The target was the urease accessory protein UreE from a Nitrospirota bacterium: MIKEKVVCSKEELRALQRDSVVLDWHDRRKSRQKVKTRMGRVLCIALPRGTVLYDGDLLYKDEKMYIAVEAKSELQIVVVPANMEEAATVAYELGNRHLPLCILKDRIKTPLNKHVEELLKRYSIGYEIVEEPFEPFNSGAHHGHSHC

The starting design was an 84-residue minibinder: SKKEKLKEKIVRDAAADIKEYIKEKGEDLTEDEVEKAMWTIWDKYDGKGYKVSDDEEEYERFMGDAFQEFFDAGEDLYEEMKKQ

Co-folded model of the target and the binder:
Amino acid sequence: MIKEKVVCSKEELRALQRDSVVLDWHDRRKSRQKVKTRMGRVLCIALPRGTVLYDGDLLYKDEKMYIAVEAKSELQIVVVPANMEEAATVAYELGNRHLPLCILKDRIKTPLNKHVEELLKRYSIGYEIVEEPFEPFNSGAHHGHSHC
Amino acid sequence: SKKEKLKEKIVRDAAADIKEYIKEKGEDLTEDEVEKAMWTIWDKYDGKGYKVSDDEEEYERFMGDAFQEFFDAGEDLYEEMKKQ
Repeated sequence: MIKEKVVCSKEELRALQRDSVVLDWHDRRKSRQKVKTRMGRVLCIALPRGTVLYDGDLLYKDEKMYIAVEAKSELQIVVVPANMEEAATVAYELGNRHLPLCILKDRIKTPLNKHVEELLKRYSIGYEIVEEPFEPFNSGAHHGHSHC
Repeated sequence: SKKEKLKEKIVRDAAADIKEYIKEKGEDLTEDEVEKAMWTIWDKYDGKGYKVSDDEEEYERFMGDAFQEFFDAGEDLYEEMKKQ
């Protein structure tokens, strides 16, 4: 049973076999869950209520191997706004619909959603679809505030 | 919704099971023991194959959410027992 994240140096991990649990953004918010690792190990995660899992978080380590959180690559819409008006429009429309979003210095991301595509086309706002890990901007984390 | 009411029932039933276990073991029950009991109890509910959705991802999401609510409820019950 995994009751806390492991803290250790990168040096301690170099010689060890890596295993991982692949979790999408929604499942990374589940501090209590039973999962299978890539190598087929069954892992019982029982971290403190409200704990958020992040890519690279270490769940287990021994003398031979370790198990880390691997953020699942997910299809998402990426907008590189042409100006402040586009950026504000996209963030407003997504927020108003209670959709998850990630706001970066030069782009806005949200999980792939056909209604969002229709919205962006209606506003004539360009976008791309990529497959990569998604980390939402929200302040729902139990232990504090976060930005993408 | 019917889906949300089903989740509430599953969580309530599982919470009743862990509540009974806590009562049987009494004040000597450790945190580790109650947590292990919650995992064992949940295997019973996880295995029932509820009719939630034909989509496997939606089913797994539903059961995972229910499990988290159950685990929280069981911890609350254990902490309440520890106060008295």

The target site was rich in positive charge. Its strands carried Arg32, Gln33, Lys34, Cys44, Ile45 and Ala46, its loops supplied Met1, Lys3, Asp24, Lys30, Ser31 and Arg49, and His26 and Asp27 were helical. The binder faced it with helices 2 and 3. All structures and outcomes here came from computation, and none was measured at the bench.

Each variant was made from, and compared with, the best design so far, called the incumbent. Residues below are the binder's unless marked as the target's.

Lys36Ser was predicted to be about neutral for affinity. Neither side chain at this helix 2 position held a steady contact with the target, so there was probably little to lose. The starting design remained the incumbent.

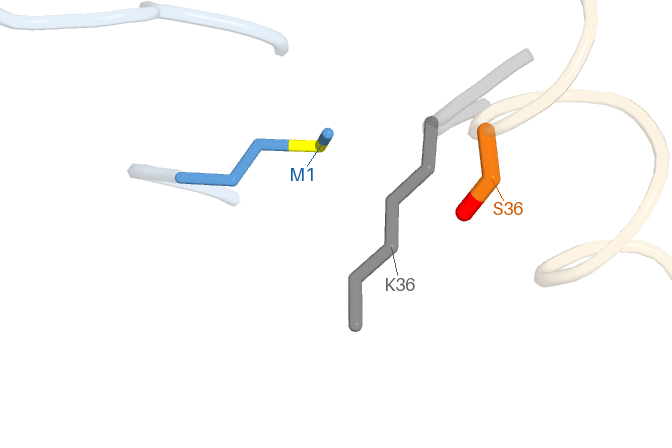
Lys36Ser is shown with target Met1, with the old side chain in gray, the new one in orange and the target in blue. Only one of the repeated predictions is pictured each time, with dashes for its possible hydrogen bonds; the text follows the consensus of the predictions, so the two can differ.

Arg61Tyr was flagged as a predicted affinity gain. On helix 3, arginine had formed salt bridges with target Asp24 and Asp27 and rested against target His26, but it also sat near the positive target Lys30. Tyrosine kept the histidine contact, lay against target Asp24 and hydrogen-bonded to it, while Gln68 picked up contact with target Arg32. A neutral, polar ring may have suited this patch of mixed charge better than a cation. The change was carried forward.

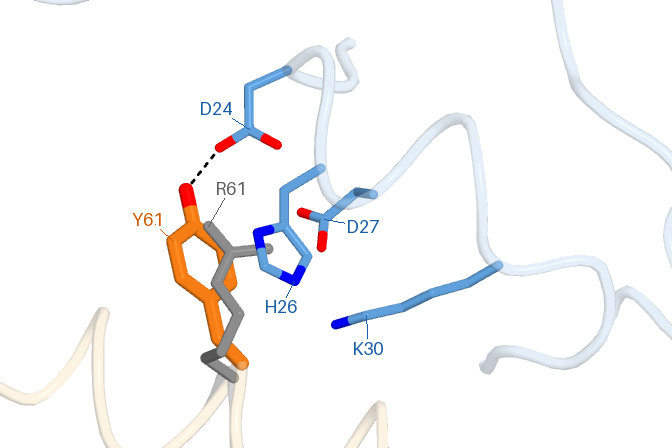
Arg61Tyr is shown with target Asp24, His26, Asp27 and Lys30.

Following Tyr61Phe/Gly64Asn, the modelled complex was far less stable. The binder could not be placed reliably, leaving no new contacts to read. The variant removed the tyrosine hydroxyl and added a side chain on helix 3 where glycine had only grazed target Lys30. This pair alone could not show which mattered.

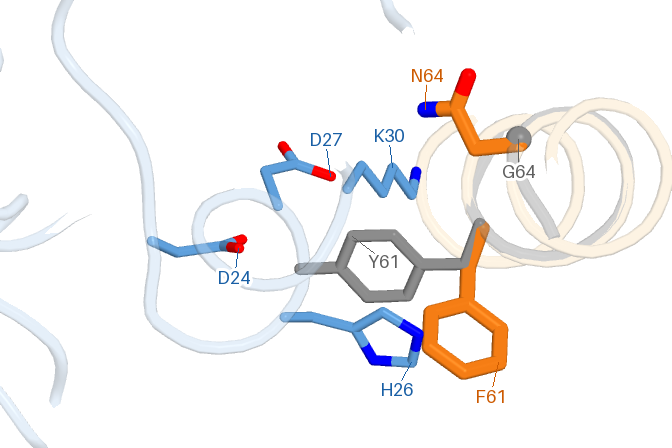
Tyr61Phe/Gly64Asn is laid onto the earlier pose, with target Asp24, His26, Asp27 and Lys30.

In silico, Tyr61Phe alone lowered expected affinity sharply. Again there was no dependable binding mode, so Asn64 was not needed to explain the previous loss. Phenylalanine differs from tyrosine only by the hydroxyl, which suggested that the ring needed a polar tip beside the target's aspartates.

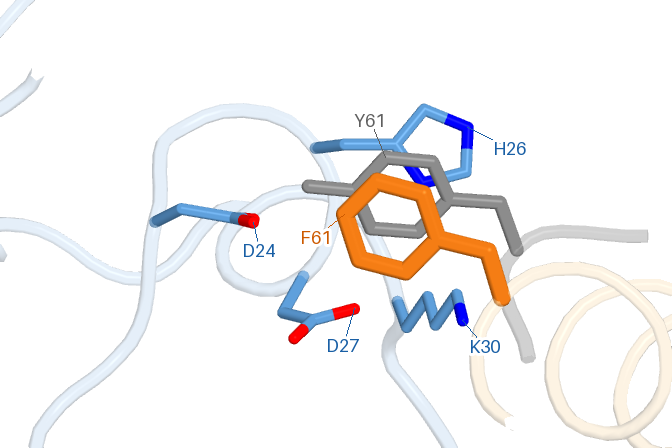
Tyr61Phe is shown with target Asp24, His26, Asp27 and Lys30.

Trp42Arg was predicted to enhance affinity. Tryptophan on helix 2 had no steady partner, whereas arginine lay against target Lys34 despite their like charges. Nearby, Glu35 moved its salt bridge from target Lys3 to target Arg32, and Trp39 traded target Lys34 for target Ala46. Asp65 also gained a hydrogen bond to target His26. The new packing and these shifts may have outweighed the repulsion. This variant became the incumbent.

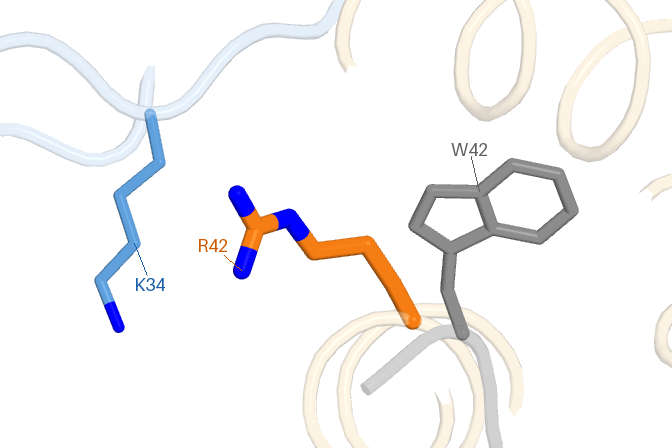
Trp42Arg is shown with target Lys34.

Val34Leu/Glu60Gln came back as a computed affinity gain. Neither position, on helices 2 and 3 respectively, steadily touched the target before or after. Glu75 gained packing against target Arg32, and Trp39 lost contact with target Ile45. The contacts did not clearly explain the gain, and neither change was tested alone. Both were kept.

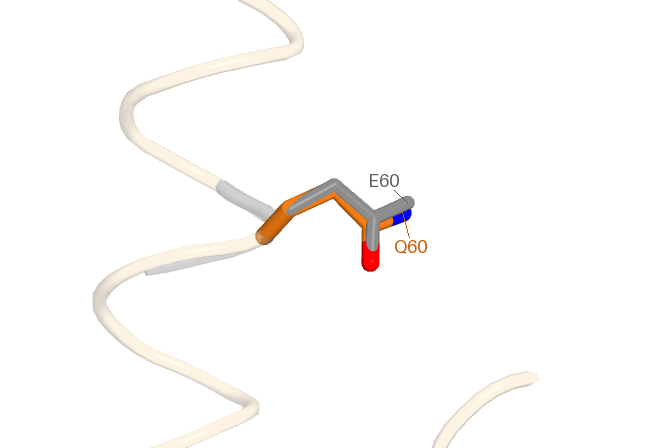
Glu60Gln is shown, with no target residue near enough to draw.

After Glu57Gln/Asp65Lys, the predicted complex was much less stable. On helix 3, position 57 had no steady contact in either form. Asp65, however, had a salt bridge to target Lys30 and both packed against and hydrogen-bonded to target His26, while the new lysine merely brushed target Lys30. Tyr61 also lost its packing, and Gln68 its hydrogen bond to target Ser31. Reversing the charge beside a target lysine was the likelier cause, though it was not isolated.

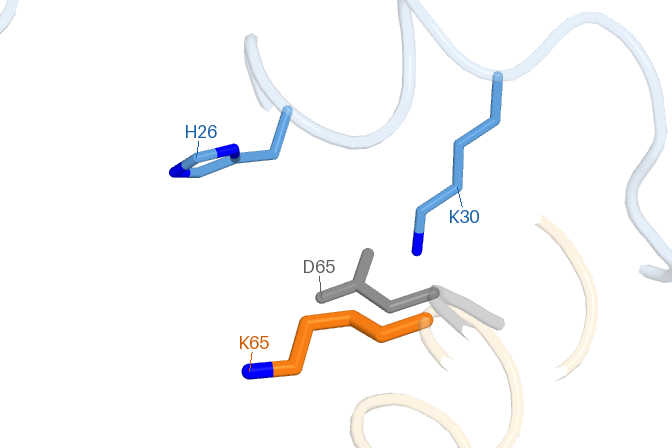
Asp65Lys is shown with target His26 and Lys30.

By computation, Arg42Val/Asp65Asn greatly lowered affinity. Valine lost the contact with target Lys34. Asparagine hydrogen-bonded to target His26 and Lys30 but had no charge for a salt bridge, and Gln68 let go of the target backbone. Either change, or both, could have been responsible.

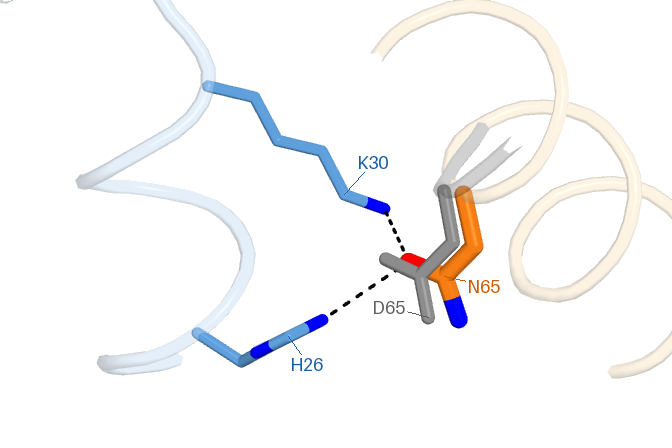
Asp65Asn is shown with target His26 and Lys30.

Gln68Trp was predicted to reduce affinity severely. From helix 3, glutamine had hydrogen-bonded to the backbone of target Ser31 and Arg32. With tryptophan, no trustworthy placement emerged. A bulky indole probably could not fit so close to the main chain while reproducing the amide's bonds.

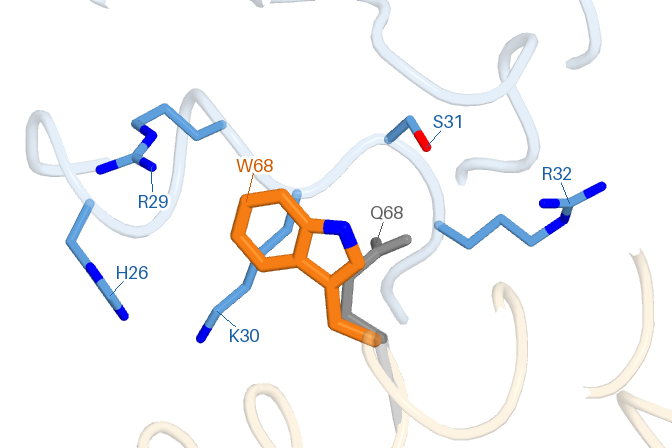
Gln68Trp is laid onto the earlier pose, with target His26, Arg29, Lys30, Ser31 and Arg32.

Gln68Met/Asp72Asn was flagged as a large predicted affinity loss. The binder's position was too uncertain to assign contacts. Methionine lacked the amide for bonding to the backbone, and asparagine removed the charge that Asp72, a turn further along helix 3, had paired with target Arg49. The two effects could not be separated.

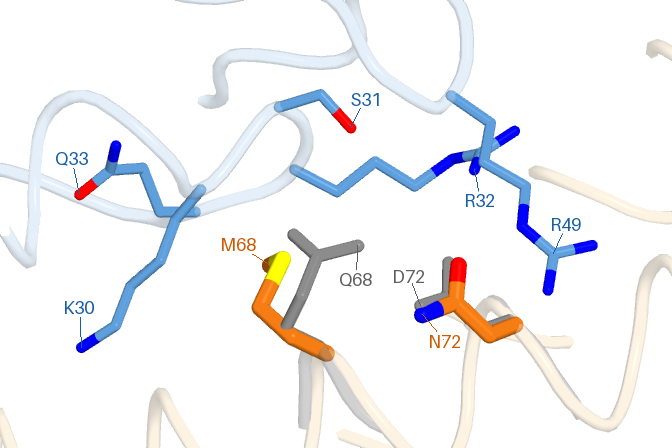
Gln68Met/Asp72Asn is laid onto the earlier pose, with target Lys30, Ser31, Arg32, Gln33 and Arg49.

With Arg42Ser, the modelled complex became far less stable. Serine did not keep the contact with target Lys34, and Glu75 stopped packing against target Arg32. Since tryptophan and valine had also missed that lysine, the position seemed to reward a long, flexible side chain more than bulk.

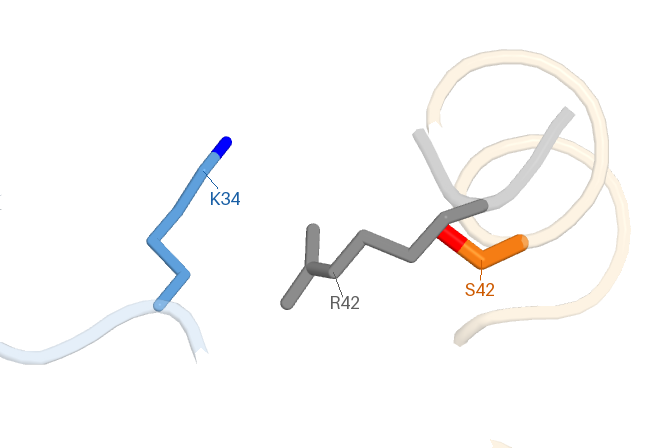
Arg42Ser is shown with target Lys34.

In silico, Gln68Asn left expected affinity about unchanged. The shorter amide gave up the bond to target Ser31, but it hydrogen-bonded to target Arg32, backbone included, and leaned on target Lys30. Asp72 gained a salt bridge to target Arg32 as Glu35 switched back to target Lys3. Keeping an amide apparently preserved enough of the network, but the incumbent retained Gln68.

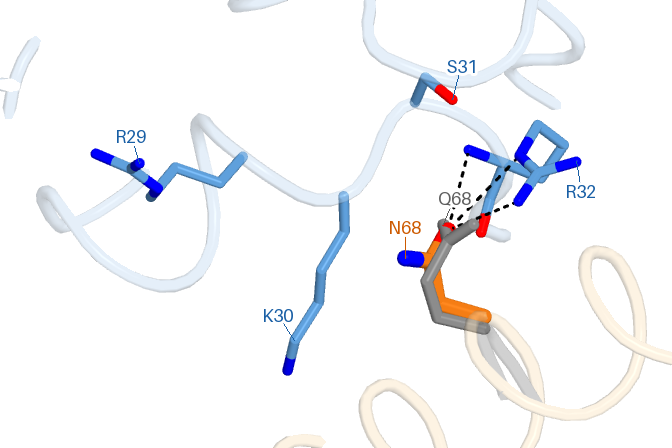
Gln68Asn is shown with target Arg29, Lys30, Ser31 and Arg32.

Arg42Ser/Asp43Tyr was predicted to be strongly affinity-reducing. These helix 2 neighbors had both engaged target Lys34, Arg42 by packing and Asp43 by a salt bridge, and the variant had no reliable docked arrangement. Because Arg42Ser was already very damaging alone, the tyrosine's share stayed unknown.

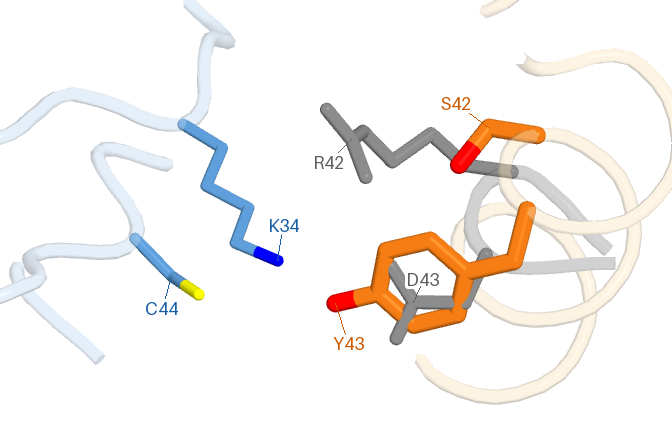
Arg42Ser/Asp43Tyr is shown with target Lys34 and Cys44.

Asp32Thr/Tyr61Ile came back as a computed affinity loss. Threonine on helix 2 gave up the salt bridge to target Lys3. Tyr61 had rested against target His26 and Asp27, whereas isoleucine only skimmed target Lys30. Either loss could have contributed. Notably, the incumbent's Tyr61 no longer showed its bond to target Asp24, so that bond may not fully explain the preference for tyrosine.

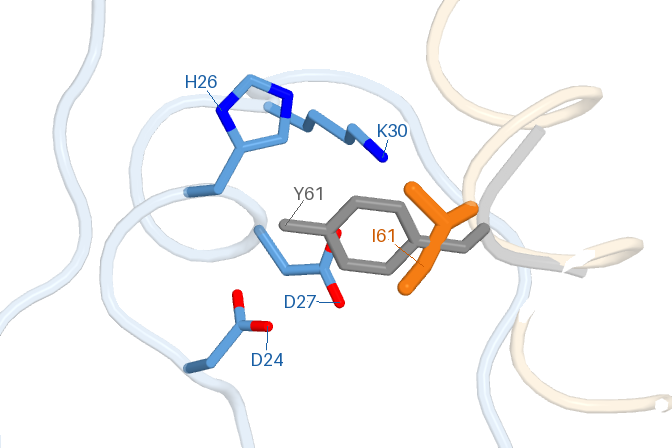
Tyr61Ile is shown with target Asp24, His26, Asp27 and Lys30.

Following Trp39Glu/Glu75Leu, the predicted complex was far less stable. No placement was firm enough to interpret. Trp39 on helix 2 had covered target Met1, Gln33, Cys44 and Ala46, while Glu75 on helix 3 had lain against target Arg32 and Arg49, forming a salt bridge with the former. Putting a charge on a largely nonpolar patch and a hydrocarbon beside arginines were both plausible causes.

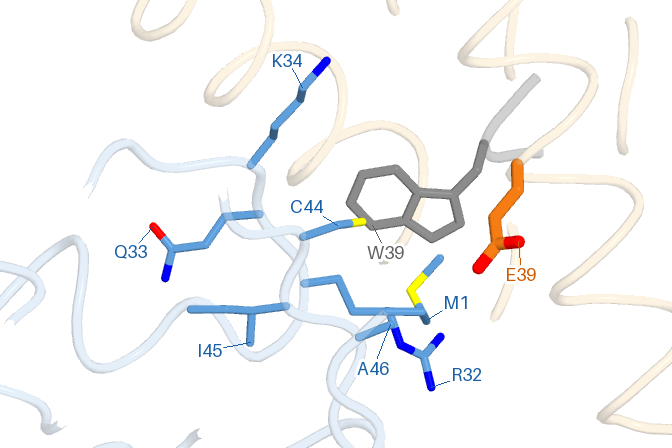
Trp39Glu is shown with target residues including Met1, Gln33, Cys44 and Ala46.

By computation, Glu35Ile sharply lowered affinity. Glutamate on helix 2 had both packed against and charge-paired with target Arg32, whereas isoleucine found no steady partner. Asp32 also lost its salt bridge to target Lys3, and Glu75 its packing against target Arg32. This basic surface seemed to need an acid here.

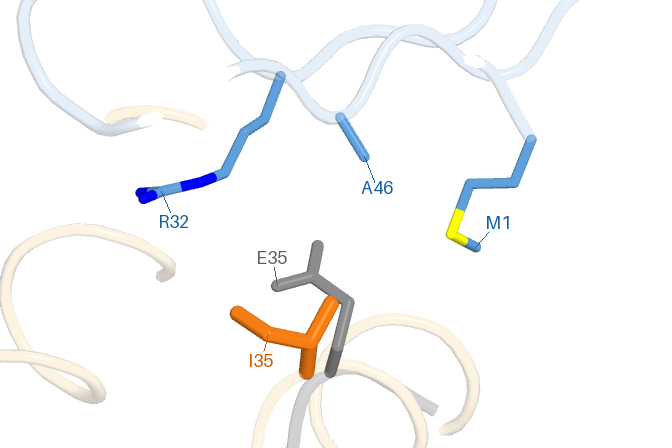
Glu35Ile is shown with target Met1, Arg32 and Ala46.

The best design overall carried Val34Leu/Trp42Arg/Glu60Gln/Arg61Tyr. Its interface was modelled with confidence, and it was predicted to bind far better than the start.

Its sequence was: SKKEKLKEKIVRDAAADIKEYIKEKGEDLTEDELEKAMWTIRDKYDGKGYKVSDDEEEYQYFMGDAFQEFFDAGEDLYEEMKKQ

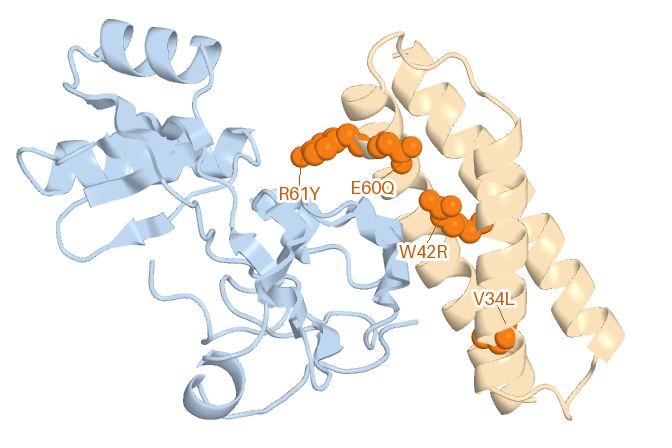
The final complex is shown with the target in pale blue, the binder in pale orange and the changed side chains as orange spheres.

For this target, the predictions favored acids facing the basic residues: Glu35 and Glu75 at target Arg32, Asp65 at target Lys30, Asp72 and Asp76 at target Arg49, Asp43 at target Lys34, and Asp32 at target Lys3. Of these, only Glu35 was tested alone. They also favored tyrosine with its hydroxyl at 61, a long arginine at 42, and an amide, glutamine or asparagine, at 68 against the target backbone. Trp39 and Phe71 supplied aromatic packing, on the nonpolar patch and target Arg32 respectively, though neither's contribution was isolated.

The predictions argued most directly against phenylalanine at 61, a short side chain at 42, a bulky ring at 68 and a hydrocarbon at 35. On the weaker evidence of paired changes, they also disfavored removing or reversing the other interface acids tested, or placing a charge at 39.